The binder covers a broad surface of its target, a molybdate transport system regulatory protein from Humidesulfovibrio mexicanus, crossing helices, strands and loops that mix charged and hydrophobic side chains. All the structures here are predicted, and every binding outcome is computed from them rather than measured.

Target sequence: MTTRALPSGPDGSTTGPEKSPLHPTGFPSPTIRLHLWLESQGEVFFGIGRAQLLFCIKQHGSLRQAAKALGMGYRAAWGKLQRTEQALGLKLVESRGQRRDGVRLTPEGEELADTFQVWFEAVERCAEASANSLFPFKVARFSNPTT

Starting minibinder, 94 residues: MSLFDNPSGFDPFDPDYFSEDDEDTLESFLEVLDANADKFTPEQRRTLREAAEIDIEAGFKALFSLLILIDGGGSPEEIDAHFADVREYIRRNR

In silico complex, binder last:
């Protein structure tokens, strides 16, 4: 069951929205798009791009490979991470302790990326619930297509 | 599938999104190297520059790997071993 129960109450109250405006029932639900990021001193401090980069670093063990997988400039990816680290006074990425060029997330880097994802998804769910409560039509969350 | 599970970077309107349009050039490599010059000996700087002259991506890989290692408190032995790997790369690709 993908819809909530009908709003009619047994207490005799008239419930449910006013008659929908001009939107036909065959209209696909619009989707919500959200842009969330944090700023420090007027600059982007952390957002979806850096979160995705950290997850890809965890997956690839390499900043270069992670940036390439995301279609990001390697130098730009390094610079953005460095700025976040400087602002926090914390390391997000560290050497694997070998002489190789491998890297891994620090515990702080993993926590930051995970926390941002949890936050983003919580806000997205709130936006979806609020929109469906207020608009006379259904609204869906945005999701990437699956192939 | 969430944006976090499939990070294609397909939302160009997000201000934390960025593209591959940044150029990796010898000039930009030297800017990063010069900004961190106090972390390397003159010989080490020549080695890093030489790697970048062969292949700019190899140069950035070596430079960023060493900066991450040094900033993370890597031992002199670990740093020397990394430079040995860079010199071997140069020798094979010269």

At the start, the binder's long N-terminal loop drapes over target I48, R50 and F120, while its third helix lies along target R64, Y74, R75 and W78. Each variant is made from the best design so far, called the parent, and compared with it.

The first variant is D24I, and it is predicted to bind about as tightly as the parent. In the binder's loop, D24 only grazes target Y74 and R75, and isoleucine grazes R75. Nearby binder D22 gains hydrogen bonds to the backbone of both residues, with no net benefit. The substitution is not kept.

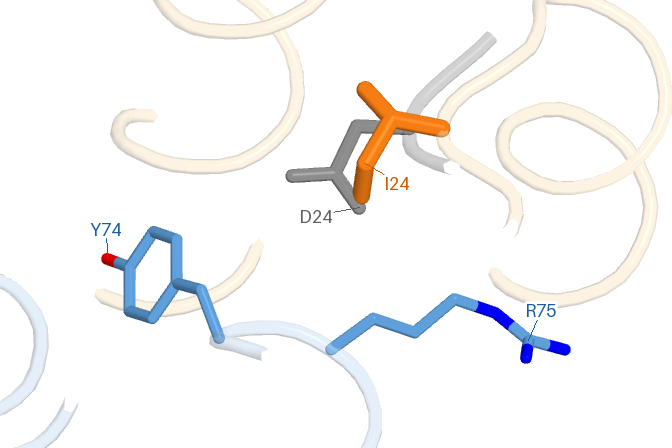
D24I beside target Y74 and R75, with the old side chain in gray, the new one in orange and target residues in blue. Dashes in these pictures mark polar contacts in a single prediction; the discussion ignores those that don't recur across predictions.

Against the parent, K61D likely wins on binding. The lysine, on the binder's third helix, forms a salt bridge with target D101. Aspartate instead pairs with target R64, hydrogen-bonds to target Y74 and packs against both, while binder E57 gives up its bridge to R64. A short acidic side chain seems to suit this spot better than a long basic one. K61D is carried forward.

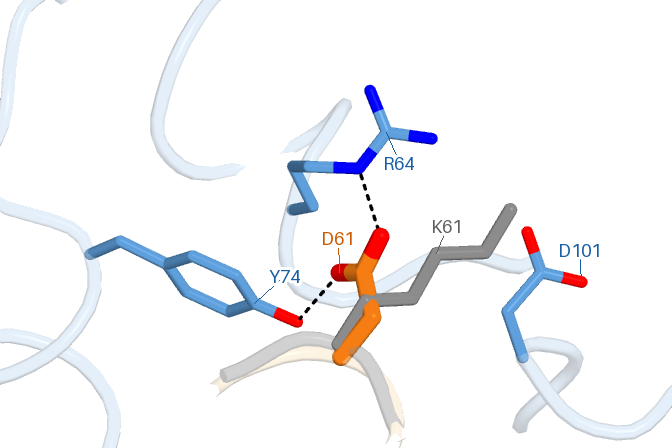
K61D with target R64, Y74 and D101.

For the variant with M1P, F13D, R46A and D61S, predicted binding weakens. Binder positions 1, 13 and 46 have little or no target contact before or after. Serine at 61 loses the salt bridge to target R64 and the hydrogen bond to Y74, making it the main suspect, although it is not tested alone. The parent stays.

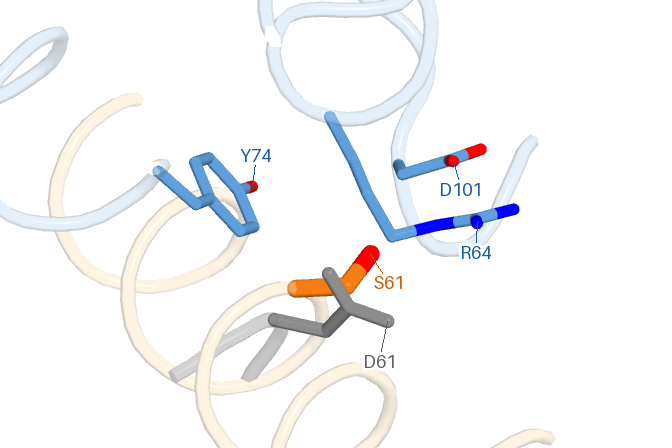
D61S with target R64, Y74 and D101.

With F4T, D16S, S28L and E57K, expected affinity is far lower, and the set is dropped. The binder cannot be placed reliably on the target, so only the old contacts offer clues. Binder F4 normally sits against target I48, F55 and F116, while binder D16 pairs with target R50 and hydrogen-bonds to the backbone of G47, G49 and R50. Losing either could be costly, as could putting lysine beside target R64.

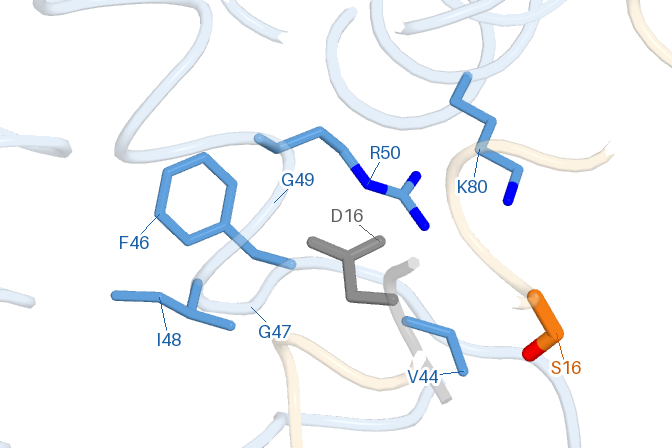
D16S, with the variant laid onto the parent's pose, near target G47, G49 and R50.

Altering the binder with N6S, F10I, F18Q and S19V leaves its modelled grip about the same. Glutamine at 18 gives up most of the ring's packing against target M72 and K80, and binder V19 only skims the surface. However, binder S6 and I10 both reach target Q52, so gains and losses along the loop may cancel. None is retained.

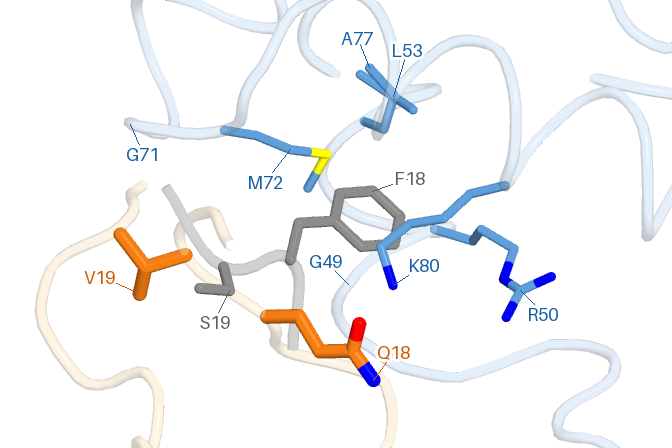
F18Q and S19V near target G71, M72 and K80.

Next comes M1T, giving a binder predicted to be about as tight as the parent. Methionine and threonine alike just brush target S143 from the tip of the chain, where side-chain identity probably matters little. The parent is unchanged.

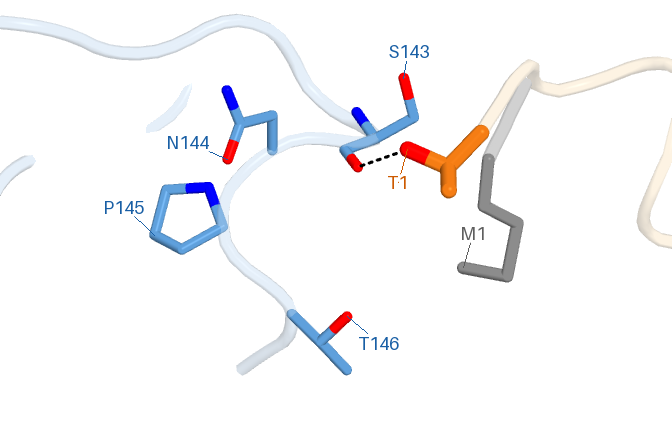
M1T beside target S143, N144 and P145.

F64A likely loses to the parent on binding, and by a wide margin. From the third helix, binder F64 packs against target Y74, R75 and W78, whereas alanine manages only a faint contact with target L63. Two aromatic rings and an arginine make a good seat for a phenyl ring, and a methyl group presumably leaves it empty. F64 stays.

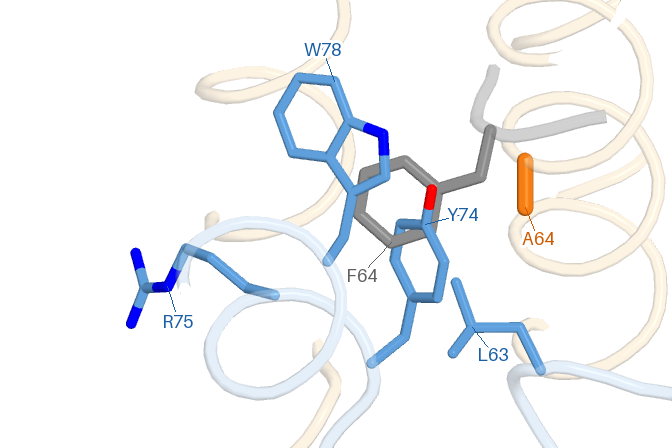
F64A among target L63, Y74, R75 and W78.

For the A58E variant, computed binding strength grows. Alanine on the third helix has no lasting target contact, but glutamate forms salt bridges with target R64 and R99. The neighbouring charges rearrange too: binder D61 switches its bridge from R64 to R99, and binder E57 regains R64. The gain plausibly comes from a fuller acidic network facing these arginines. A58E joins K61D in the parent.

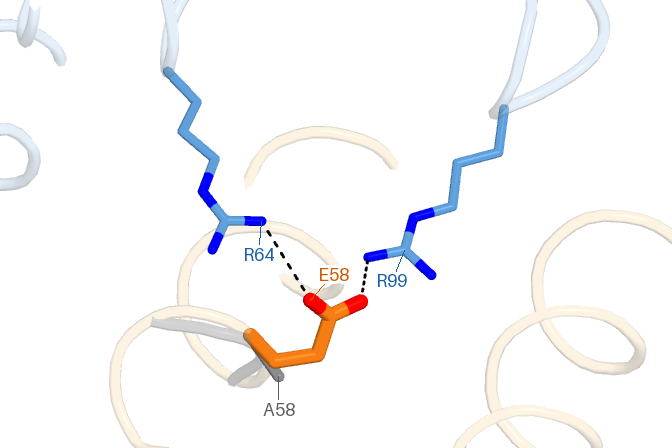
A58E with target R64 and R99.

With S8Y, predicted affinity is similar to the parent's. Serine in the binder's loop makes no consistent contact, while tyrosine lies against target I48, F120 and F142. Meanwhile binder L3 loses its backbone hydrogen bond to target Q52, and binder F4 leaves F120, so the ring may just be trading contacts with its neighbours. This variant is set aside.

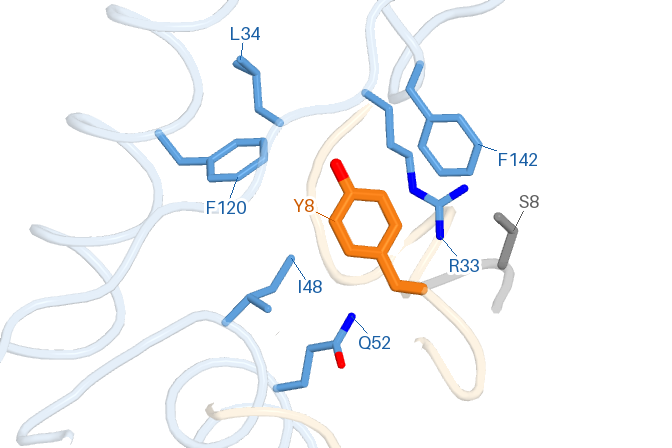
S8Y, with the parent laid onto the new pose, near target I48, F120 and F142.

The binder now takes L3F, S28T, V32H and E57L, and its expected grip stays much as it was. Position 3 keeps target I48 but loses F142 and Q52. On the first helix, binder T28 and H32 rest against target R75. Leucine at 57 trades a salt bridge with target R64 for packing on Y74, which suggests that this bridge is replaceable. The parent stands.

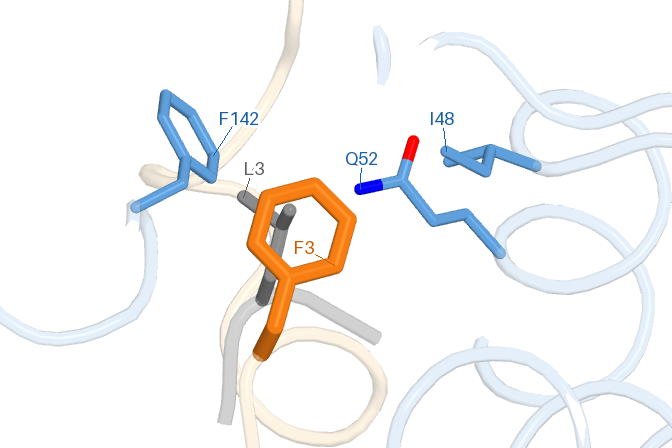
L3F with target I48, Q52 and F142.

Combining P7A, F18R, A51I and D61S gives a binder predicted to be looser than the parent. Arginine at 18 loses the ring's packing on target G49, R50, M72 and K80, and brings positive charge near basic residues. Serine at 61 still touches target Y74 but loses its hydrogen bond there and its bridge to R99. Either could contribute, and all four substitutions are discarded.

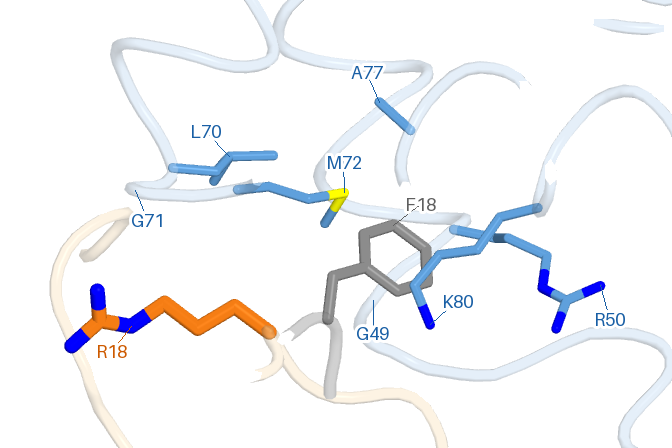
F18R near target R50, G71, M72 and K80.

Against the parent, L69M likely loses on binding. Methionine keeps this third-helix position's contact with target S95 and adds Q98, so the local packing does not explain the result. Binder D61 does lose its salt bridge to target R99, which may be an indirect cost. Leucine is retained.

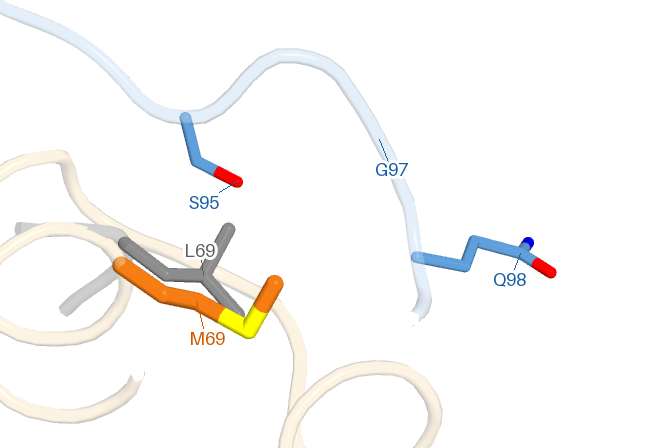
L69M beside target S95, G97 and Q98.

For the variant with L3K, F4I, D16E and E23D, modelled binding strength holds roughly level. The binder shifts on the target, and its positions 3 and 4 lose their hydrophobic packing. Glutamate at 16 keeps the salt bridge to target R50 and a hydrogen bond to its backbone. That may help, but the contacts do not really explain why so much lost packing is tolerated. Nothing is carried forward.

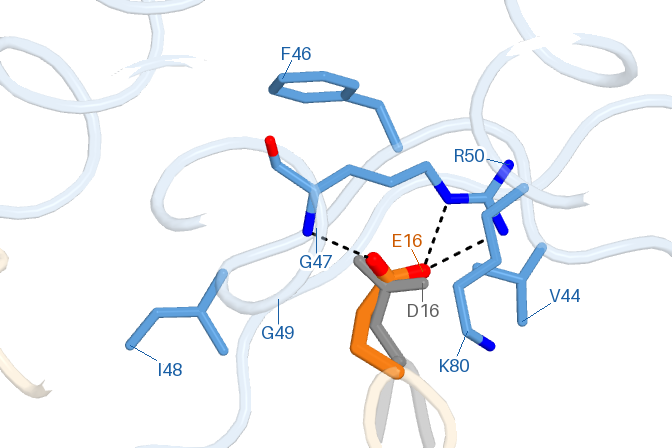
D16E near target V44, G47, G49, R50 and K80.

With S8Y, F13D, F18Y and D61E, expected affinity is close to the parent's. Here binder Y8 finds no stable partner, and binder D13 and Y18 make only glancing contacts. Glutamate at 61 loses the bridge to target R99 but preserves the negative charge and the hydrogen bond to target Y74, which may be enough. The parent remains.

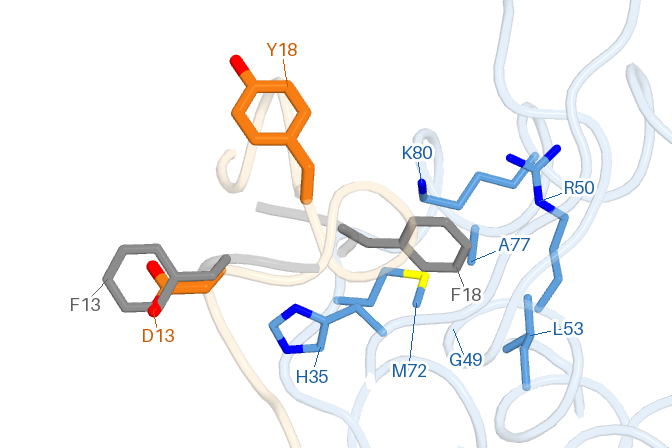
F18Y and F13D with target H35, M72 and K80.

Changing the binder by E31M, E57Q, D61P and L69T loosens its predicted grip sharply. The salt bridges from binder 57, 58 and 61 are all affected: 57 loses target R64, and the other two lose R99. Proline also cannot hydrogen-bond to target Y74 and may distort the third helix. A new hydrogen bond from binder T69 to target S95 apparently cannot compensate. The blame cannot be divided, and the set is rejected.

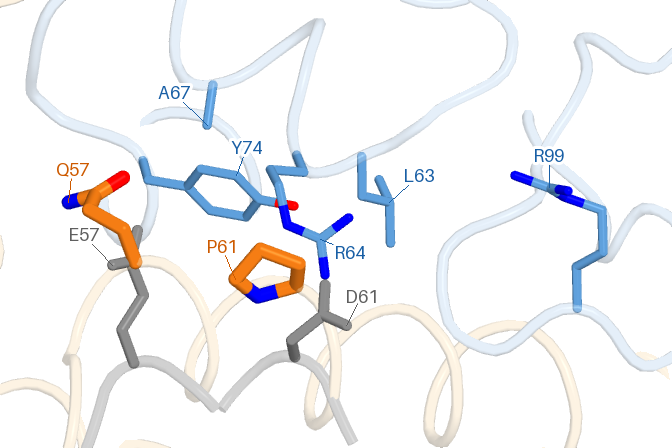
D61P and E57Q with target R64, Y74 and R99.

The next variant carries N6S, S8N, F64W and E78Y, and is computed to be a looser binder than the parent. The new residues at 6, 8 and 78 do not engage the target. Tryptophan at 64 packs on target L63 and W78 but loses Y74 and R75, and binder D61 loses its hydrogen bond to Y74. The larger ring may fit less well, though it is not isolated here. The parent stays.

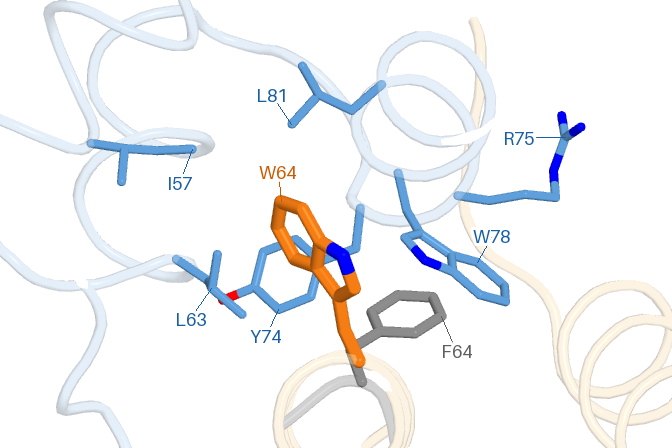
F64W among target L63, Y74, R75 and W78.

Together, L3I, S8Y, F18A and F60L likely beat the parent on binding. Binder Y8 now packs against target R33, I48, F120 and F142 and hydrogen-bonds to E124, while position 3 moves from target I48 and F142 to Q117 and F120. Position 60 shifts from target R75 to Y74, and alanine at 18 gives up the old ring's packing. Since S8Y alone made little difference, I3 may be making room for the tyrosine, but the credit belongs to the group. All four are kept.

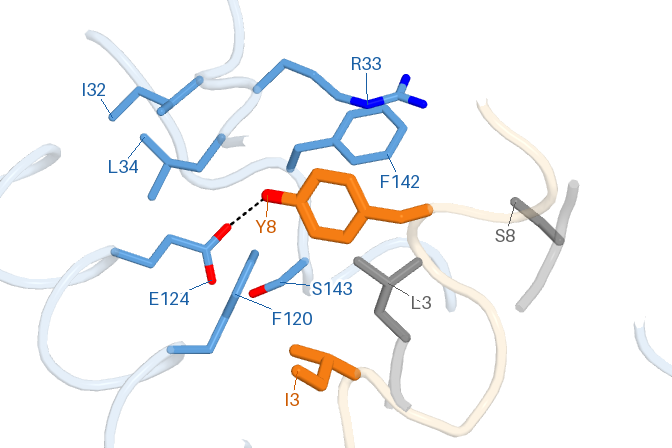
L3I and S8Y with target R33, F120, E124 and F142.

For the variant with D5F, V32D, F64W and H82Y, predicted binding strength falls steeply. Binder F5 gains packing on target Q117 and F120, and binder D32 pairs with target R75. Yet binder I3 loses F120, and binder Y8 loses target I48 and E124. Tryptophan at 64 again loses target R75, while tyrosine at 82, on the fourth helix, swaps hydrogen bonds to the backbone of target G97 and R99 for R100. The new contacts seem to cost more useful ones, and the variant is dropped.

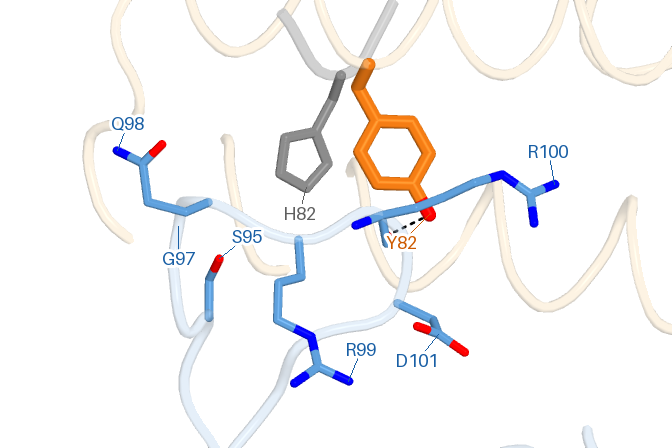
H82Y beside target G97, Q98, R99 and R100.

The best design overall therefore carries L3I, S8Y, F18A, A58E, F60L and K61D. It is predicted to bind far better than the start, with a confidently modelled interface.

Final sequence: MSIFDNPYGFDPFDPDYASEDDEDTLESFLEVLDANADKFTPEQRRTLREAAEIDIEEGLDALFSLLILIDGGGSPEEIDAHFADVREYIRRNR

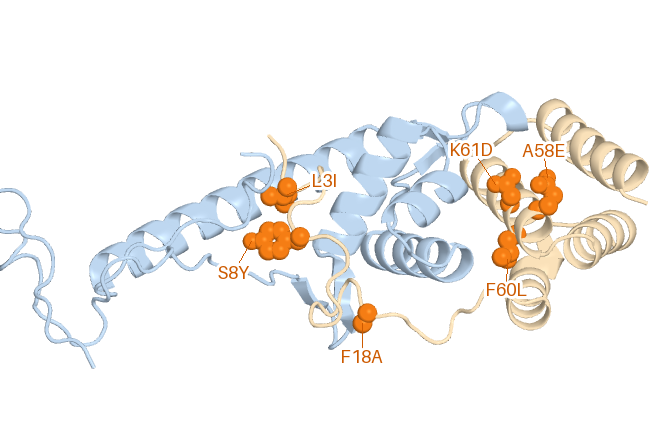
The whole final complex, with the target in pale blue, the binder in pale orange and side chains that differ from the start as orange spheres.

For this target, the predictions favor a binder helix that combines an aromatic anchor with acidic neighbours. Phenylalanine at 64 fits against target Y74, R75 and W78. Glutamate at 58 and aspartate at 61 meet target R64 and R99, with D61 also hydrogen-bonding to Y74. These three choices have the clearest support, since each is tested by a single substitution.

Along the binder's loop, the evidence comes mostly from combinations. It favors an acid at 16 facing target R50 and the adjoining backbone, and isoleucine at 3 with tyrosine at 8 over the hydrophobic patch around target F120. Binder positions 1 and 24 tolerate the changes tried, and the ring at 18 can be spared in some settings.

The predictions argue against alanine at binder position 64 and methionine at 69. Less directly, they also disfavor tryptophan at 64, serine or proline at 61, and serine at 16. A new contact is worth judging by what happens around it, because several added here coincide with a neighbour losing its own.